Q: The target is a trafficking protein particle complex subunit from Phaeodactylum tricornutum: MSQAQSALLLVIVGRNEPLYEANLLASANNSTAAQLQQSETMTRQNYFVTHSALDLVEKAAFTTHSMYLRVVDKVNQQQVSAFLTAGHTKFMLLHGGHRHRHNEDTIRGFFQDLYELYVKVPLNPLRPYDSPIRSDNFNRRVRALANRYFA

The starting design is a 69-residue minibinder: SRRARIARLDQIARQIMRERDPEEKFELYAEFYYLFLKYGVRSRRAKRILKELIRQYHRERRRQERARQ

Structure prediction before any mutation:
């Protein structure tokens, strides 16, 4: 019987635009066509839930001086945790479902290390601020970081 | 084309406004956002529509949660 899909989805959002998205849940290479279609549907839903939580970040930011905002939204058995940088970039992590709910210390550590990686991303000086992050090196480092914290 | 991508997003937005079934509406929200990302449309119109849809989504969630209490 198919279980409810676990989620581990990172979205980095600038002022008003997504800059980077990564599904960090390990893929099964032996999935059937039906499982792949169901996975794509769940992925679309997960992206929307994660982005929609941005409306809740402003309220959470009012209650703390910390960049780590903790859980800002809960939807079904999933949670969205957020981290708001001084430059108004948001790190949004959707996590939860069966066996993938992670404690606050793990998520805080991941966000702190992600922030250090993020501030080191070289920006093309000709691109506007809030440009998408398309670096393959950044993507590999994000995925390696996620493996360290969530595997 | 860019015009066709924007028109598709407008079509879905109109479907969302008319849909009454919460489950079907949620799937339409998800489809809108997925295509918004996939198409790469960053127009002010598309961003405004997305922001309005997200606000509507949260209002409906709060209403449904109150009705269950």
């Amino acid at each position: 019987m198919s279980q409810a899909q676990s989620a581990l989805l990172l979205v980095i959002v600038g002022r008003n635009e997504p800059l980077y998205e990564a599904n960090l849940l390990a893929s099964a290479n032996n999935s059937t066509a039906a499982q792949l279609q169901q996975s794509e549907t769940m992925t679309r839903q997960n992206y929307f839930v994660t982005h929609s939580a941005l409306d809740l970040v402003e309220k959470a930011a009012f209650t703390t001086h910390s960049m780590y905002l903790r859980v800002v939204d809960k939807v079904n058995q999933q949670q969205v945790s957020a981290f708001l940088t001084a430059g108004h970039t948001k790190f949004m992590l959707l996590h939860g479902g069966h066996r993938h709910r992670h404690n606050e210390d793990t998520i805080r550590g991941f966000f702190q290390d992600l922030y250090e990686l993020y501030v080191k991303v070289p920006l093309n000086p000709l691109r506007p601020y809030d440009s998408p992050i398309r670096s393959d090196n950044f993507n590999r480092r994000v995925r390696a970081l996620a493996n360290r914290y969530f595997a | 084309s860019r015009r066709a991508r924007i028109a598709r997003l407008d079509q879905i937005a109109r479907q969302i406004m008319r849909e009454r079934d919460p489950e079907e509406k949620f799937e339409l929200y998800a489809e809108f956002y997925y295509l918004f990302l996939k198409y790469g449309v960053r127009s002010r119109r598309a961003k405004r529509i997305l922001k309005e849809l997200i606000r509507q989504y949260h209002r409906e969630r709060r209403r449904q949660e109150r009705a269950r209490q």

How does it sit?

A: Its second and third helices lie against a target helix. Binder Phe26, Tyr29, Tyr33, Ile54 and Tyr57 surround target Phe48. At the edges, binder Arg42 and Lys47 form salt bridges with target Glu17, and binder Arg61 pairs with target Asp73. These structures and all binding effects are computed, with no experimental test.

Q: With that as the baseline, what does Phe26→Glu do?

A: It is predicted to diminish binding. Phenylalanine rests against target Gln45, Phe48 and Val49, whereas glutamate touches only target Met1. A charge probably suits this largely nonpolar patch poorly.

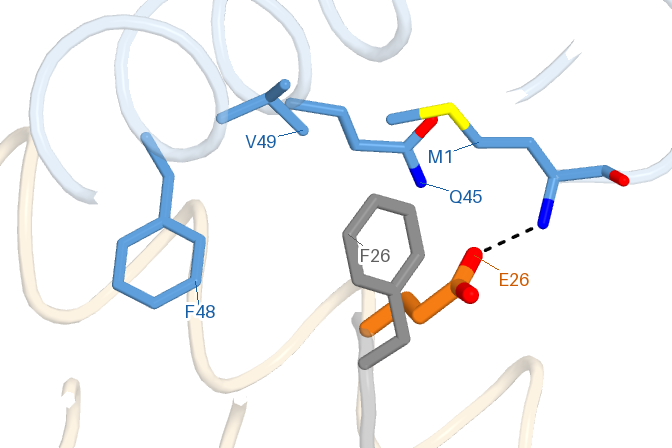
Phe26→Glu is shown with the old side chain gray, the new one orange, and target Met1, Gln45, Phe48 and Val49 blue. Only one of the repeated predictions is pictured each time, with dashes for its possible hydrogen bonds; some don't hold up in repeat predictions, and the text doesn't count them.

Q: What about Tyr33→Gln, Tyr34→Lys and Arg42→His together?

A: Predicted binding diminishes sharply. The original residues meet target Tyr47, Phe48, His51, Arg44 and Glu17. The variant cannot be placed reliably, and no single replacement can be blamed.

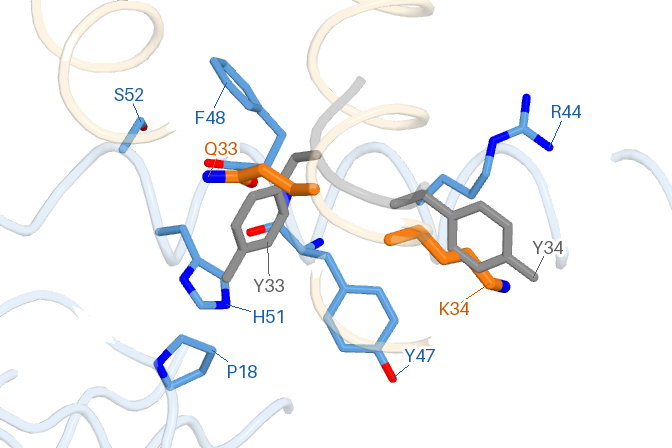
Tyr33→Gln and Tyr34→Lys appear near target Arg44, Tyr47, Phe48 and His51.

Q: And Arg61→Gly?

A: This is expected to diminish binding greatly. Arginine pairs with target Asp73 and hydrogen-bonds to the backbone of target Lys74. Glycine has no side chain and may loosen the helix, but its pose is too uncertain to reveal the cause.

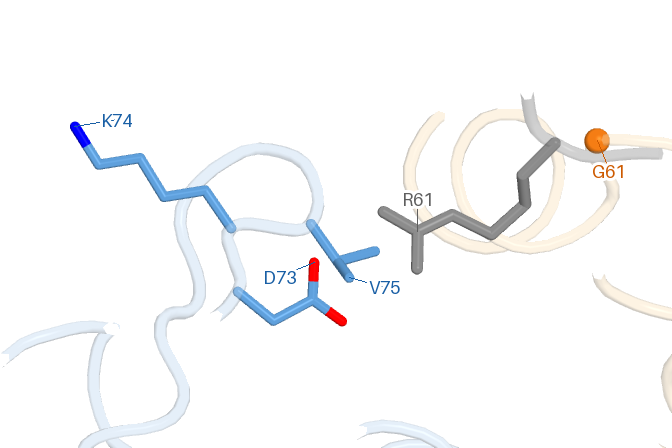
Arg61→Gly is shown beside target Asp73, Lys74 and Val75.

Q: How does Ala30→Asn fare?

A: It diminishes modelled binding. Alanine nestles against target Arg44 and Gln45, where a larger, polar group may fit poorly, although no dependable pose emerges.

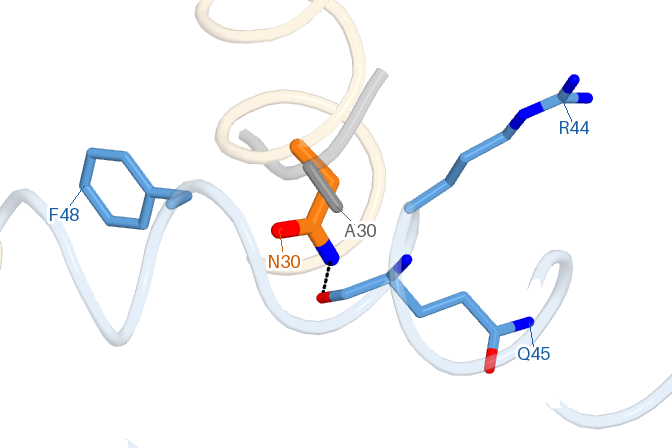
Ala30→Asn appears with target Arg44, Gln45 and Phe48.

Q: What happens with Arg61→Tyr?

A: Binding is predicted to diminish steeply. Tyrosine cannot reproduce the salt bridge to target Asp73, and its ring may be awkward here. The new contacts remain uncertain.

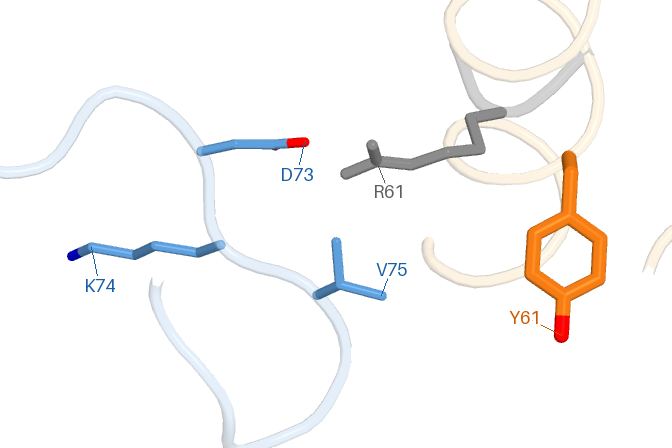
Arg61→Tyr is laid onto the baseline's pose beside target Asp73, Lys74 and Val75.

Q: And Ala30→Trp?

A: The prediction is greatly diminished binding. Tryptophan plausibly crowds the space alanine occupies beside target Arg44 and Gln45, though there is no trustworthy pose to confirm it.

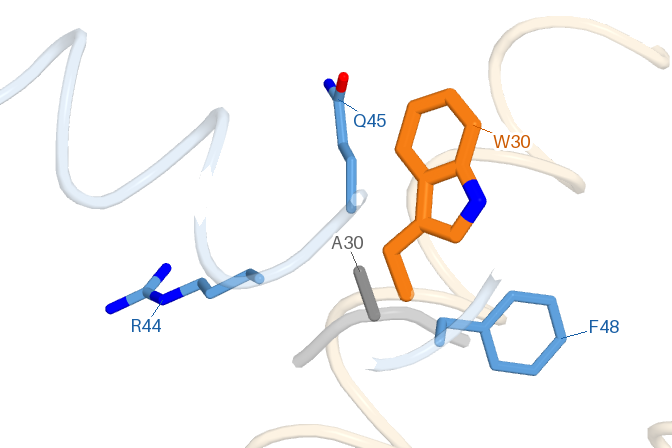
Ala30→Trp is drawn with target Arg44, Gln45 and Phe48.

Q: What does Tyr33→Met do?

A: Predicted binding is essentially unchanged, so the baseline stays. Methionine keeps the packing against target Tyr47, Phe48 and His51 but loses the hydrogen bond to His51, which binder Leu37 now touches. That bond appears dispensable when the packing is suitable.

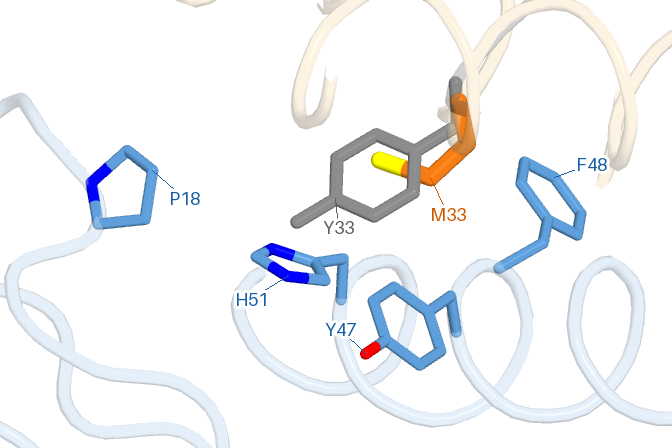
Tyr33→Met is shown with target Pro18, Tyr47, Phe48 and His51.

Q: And Tyr33→Trp?

A: This replacement is predicted to diminish binding. Tryptophan also meets those target residues without the hydrogen bond, but binder Ile54 loses contact with target Phe48. The bigger ring may disturb neighbouring packing.

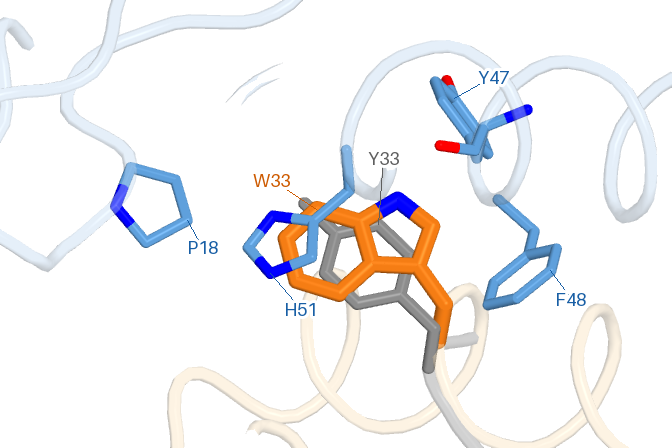
Tyr33→Trp appears with target Pro18, Tyr47, Phe48 and His51.

Q: What about a trial combining Phe26→Val, Tyr33→Ile and Arg42→Thr?

A: Computed binding diminishes severely. Two rings around target Phe48 disappear, along with a charge facing target Glu17. The variant's placement is unresolved, and the three effects cannot be separated.

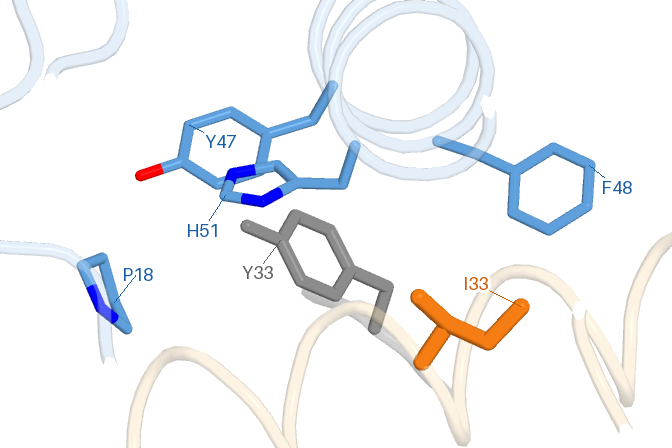
Tyr33→Ile is drawn near target Pro18, Tyr47, Phe48 and His51.

Q: And Ala30→Ser, Tyr34→Leu and Tyr57→Gln?

A: Together they are expected to diminish binding greatly. The original residues cover target Arg44, Gln45, Phe48 and Ser52. Lost aromatic packing may contribute, but the variant has no reliable pose.

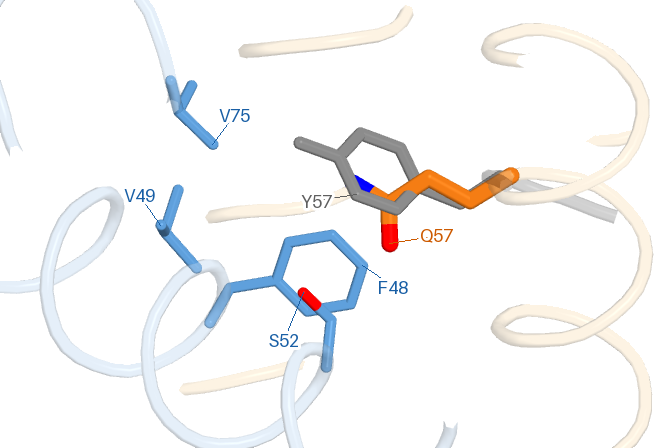
Tyr57→Gln is laid onto the baseline's pose near target Phe48, Val49, Ser52 and Val75.

Q: How does Ala30→Phe compare?

A: It diminishes predicted binding. The ring touches target Gln45 and Phe48 instead of Arg44 and Gln45, while binder Phe26 loses its hold on target Gln45, Phe48 and Val49. The two binder rings seem to compete for space.

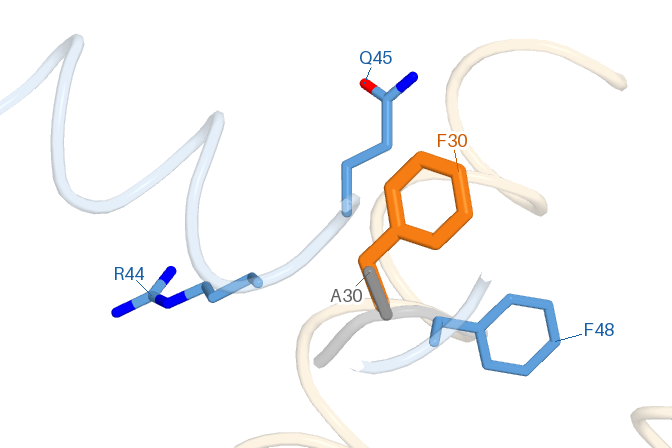
Ala30→Phe is shown with target Arg44, Gln45 and Phe48.

Q: What does Lys47→Val do?

A: It is predicted to boost binding, and this variant replaces the starting design as the baseline. Valine, on the third helix, trades the salt bridge to target Glu17 for packing against target Asn16 and Glu17. Binder Lys51 gains a hydrogen bond to that asparagine, and binder Phe36 meets target Pro18. A closer fit to this loop may outweigh the losses, which include binder Arg42's salt bridge and binder Ile54's contact with target Phe48.

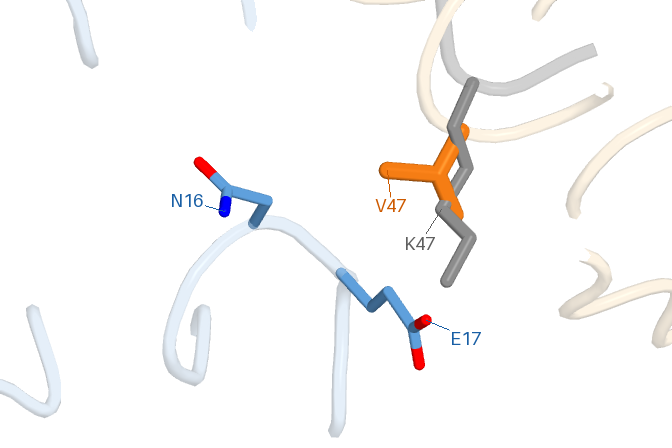
Lys47→Val appears beside target Asn16 and Glu17.

Q: And Leu37→Arg?

A: A large boost in binding is predicted, so it joins Val47 in the baseline. Leucine, on the second helix, lies against target Pro18 and Glu21, whereas arginine forms a salt bridge with Glu21. Binder Arg42 also regains its bridge to target Glu17. Matching these acids probably more than repays the packing lost at binder Phe36, Arg42 and Leu50.

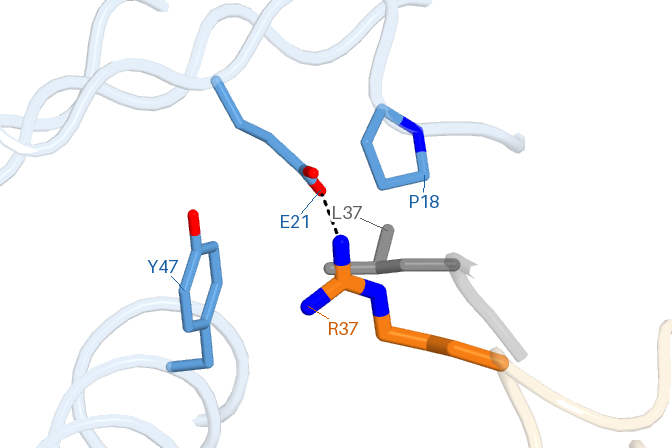
Leu37→Arg is drawn with target Pro18, Glu21 and Tyr47.

Q: What happens with Ala30→Gly?

A: Modelled binding diminishes, and alanine stays. Glycine only grazes target Arg44, Gln45 and Phe48, and binder Phe26 loses contact with Phe48. New contacts, including binder Glu27 against target Thr41, apparently fail to compensate here.

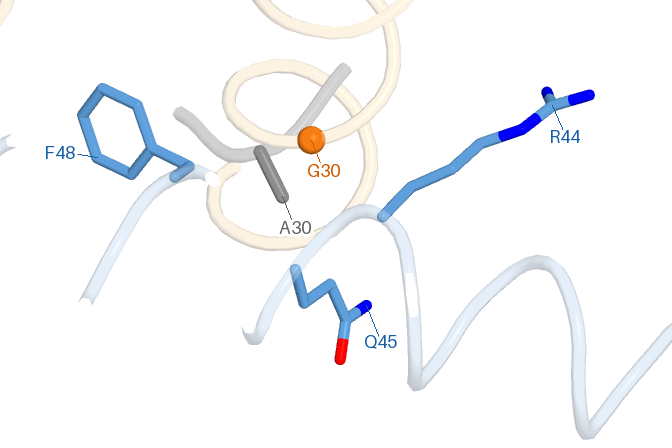
Ala30→Gly is shown near target Arg44, Gln45 and Phe48.

Q: And Arg61→Asn?

A: Expected binding holds about level, and arginine is kept. Asparagine gives up the links to target Asp73 and Lys74 without making any lasting contact. Binder Arg62 no longer sits near target Lys59, perhaps easing repulsion. The salt bridge thus seems nonessential on this baseline, though the contacts do not settle why glycine and tyrosine fare so poorly on the earlier one.

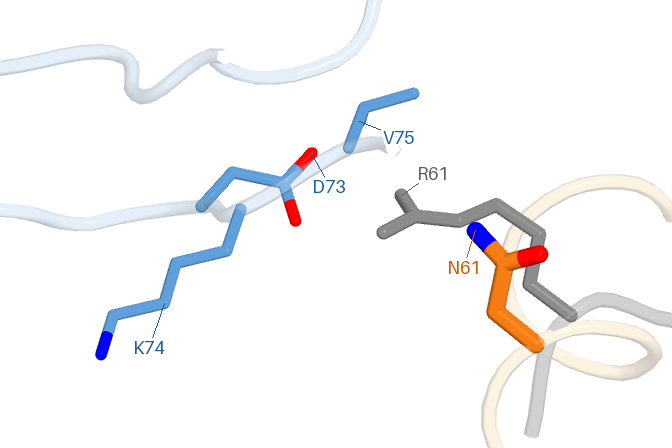
Arg61→Asn appears with target Asp73, Lys74 and Val75.

Q: How does Arg42→Ala fare?

A: It is predicted to diminish binding greatly. This loop position loses its salt bridge to target Glu17, which alanine scarcely reaches. With binder Lys47 already replaced, that acid is probably left without a nearby positive charge.

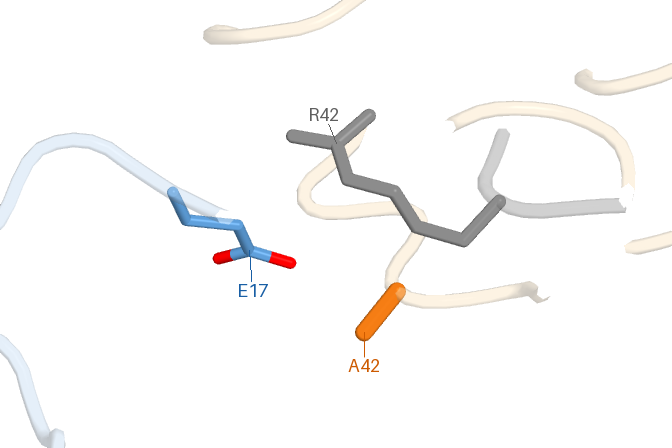
Arg42→Ala is shown beside target Glu17.

Q: What about Ala30→Met, Tyr33→His and Tyr57→Trp?

A: The combination strongly diminishes computed binding. His33 preserves tyrosine's contacts, and Trp57 adds target Val75. Met30 exchanges target Arg44 for Phe48, while binder Phe26 loses target Val49. Crowding is possible, but these modest shifts do not explain so large a drop.

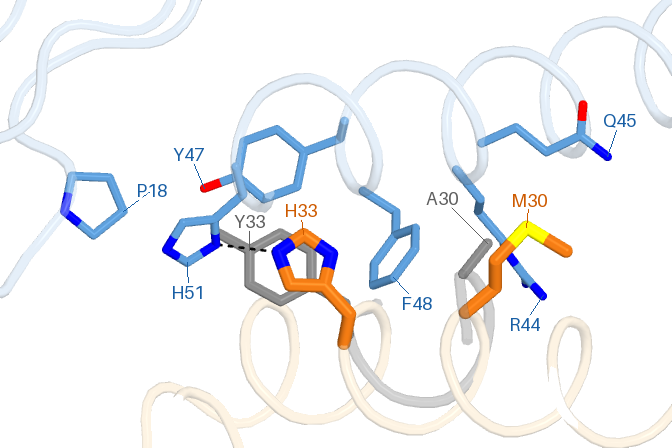
Tyr33→His and Ala30→Met appear with target Arg44, Gln45, Tyr47, Phe48 and His51.

Q: And Phe26→Leu, Ala30→Gly and Val41→Arg?

A: This trial is predicted to boost binding, and all three enter the baseline. Leu26 retains only target Gln45, and Gly30 makes little contact. Val41 has no stable target partner, but Arg41 takes over the salt bridge to target Glu17 from binder Arg42. Binder Glu27 and Ile54 gain packing against target Thr41 and Phe48, respectively. No replacement can be credited separately, and Gly30 alone is unfavorable.

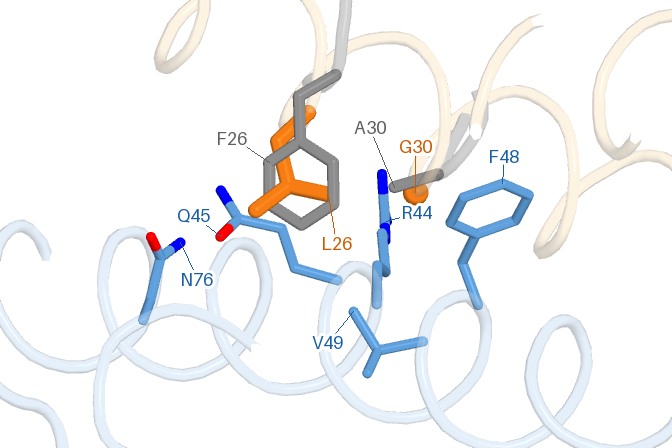
Phe26→Leu and Ala30→Gly are drawn with target Arg44, Gln45, Phe48 and Val49.

Q: Which design is best overall?

A: The one carrying Phe26→Leu, Ala30→Gly, Leu37→Arg, Val41→Arg and Lys47→Val has a confidently modelled interface and is predicted to bind far better than the start: SRRARIARLDQIARQIMRERDPEEKLELYGEFYYLFRKYGRRSRRAVRILKELIRQYHRERRRQERARQ

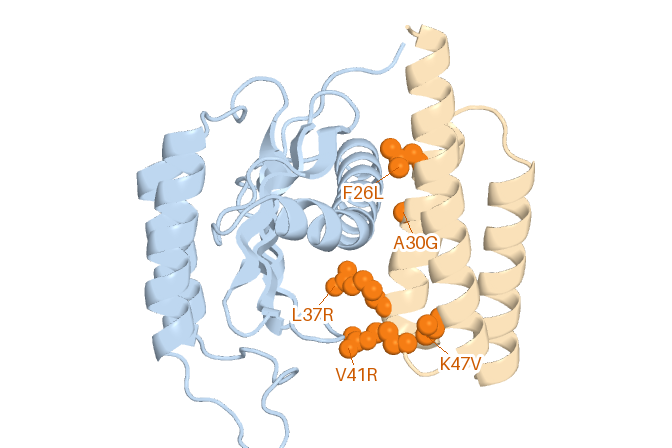
The whole final complex shows the target in pale blue and the binder in pale orange, with side chains that differ from the start as orange spheres.

Q: What does this target want from a binder?

A: The predictions favor positive charges facing target Glu21 and Glu17, supplied by binder Arg37 and the loop carrying Arg41 and Arg42, with valine preferred to lysine at binder position 47. They also favor aromatic or nonpolar packing around target Phe48, from binder Tyr29, Tyr33, Ile54 and Tyr57, with methionine tolerated at 33. Binder His58 hydrogen-bonds to the backbone of target Ser52, and binder Arg61 pairs with target Asp73, although asparagine is tolerated at 61 on a later baseline.

In the binder, the predictions argue against glutamate at 26, tryptophan at 33, alanine at 42, and glycine or tyrosine at 61. Position 30 is best kept small, with glycine favored only as part of the combination with Leu26 and Arg41.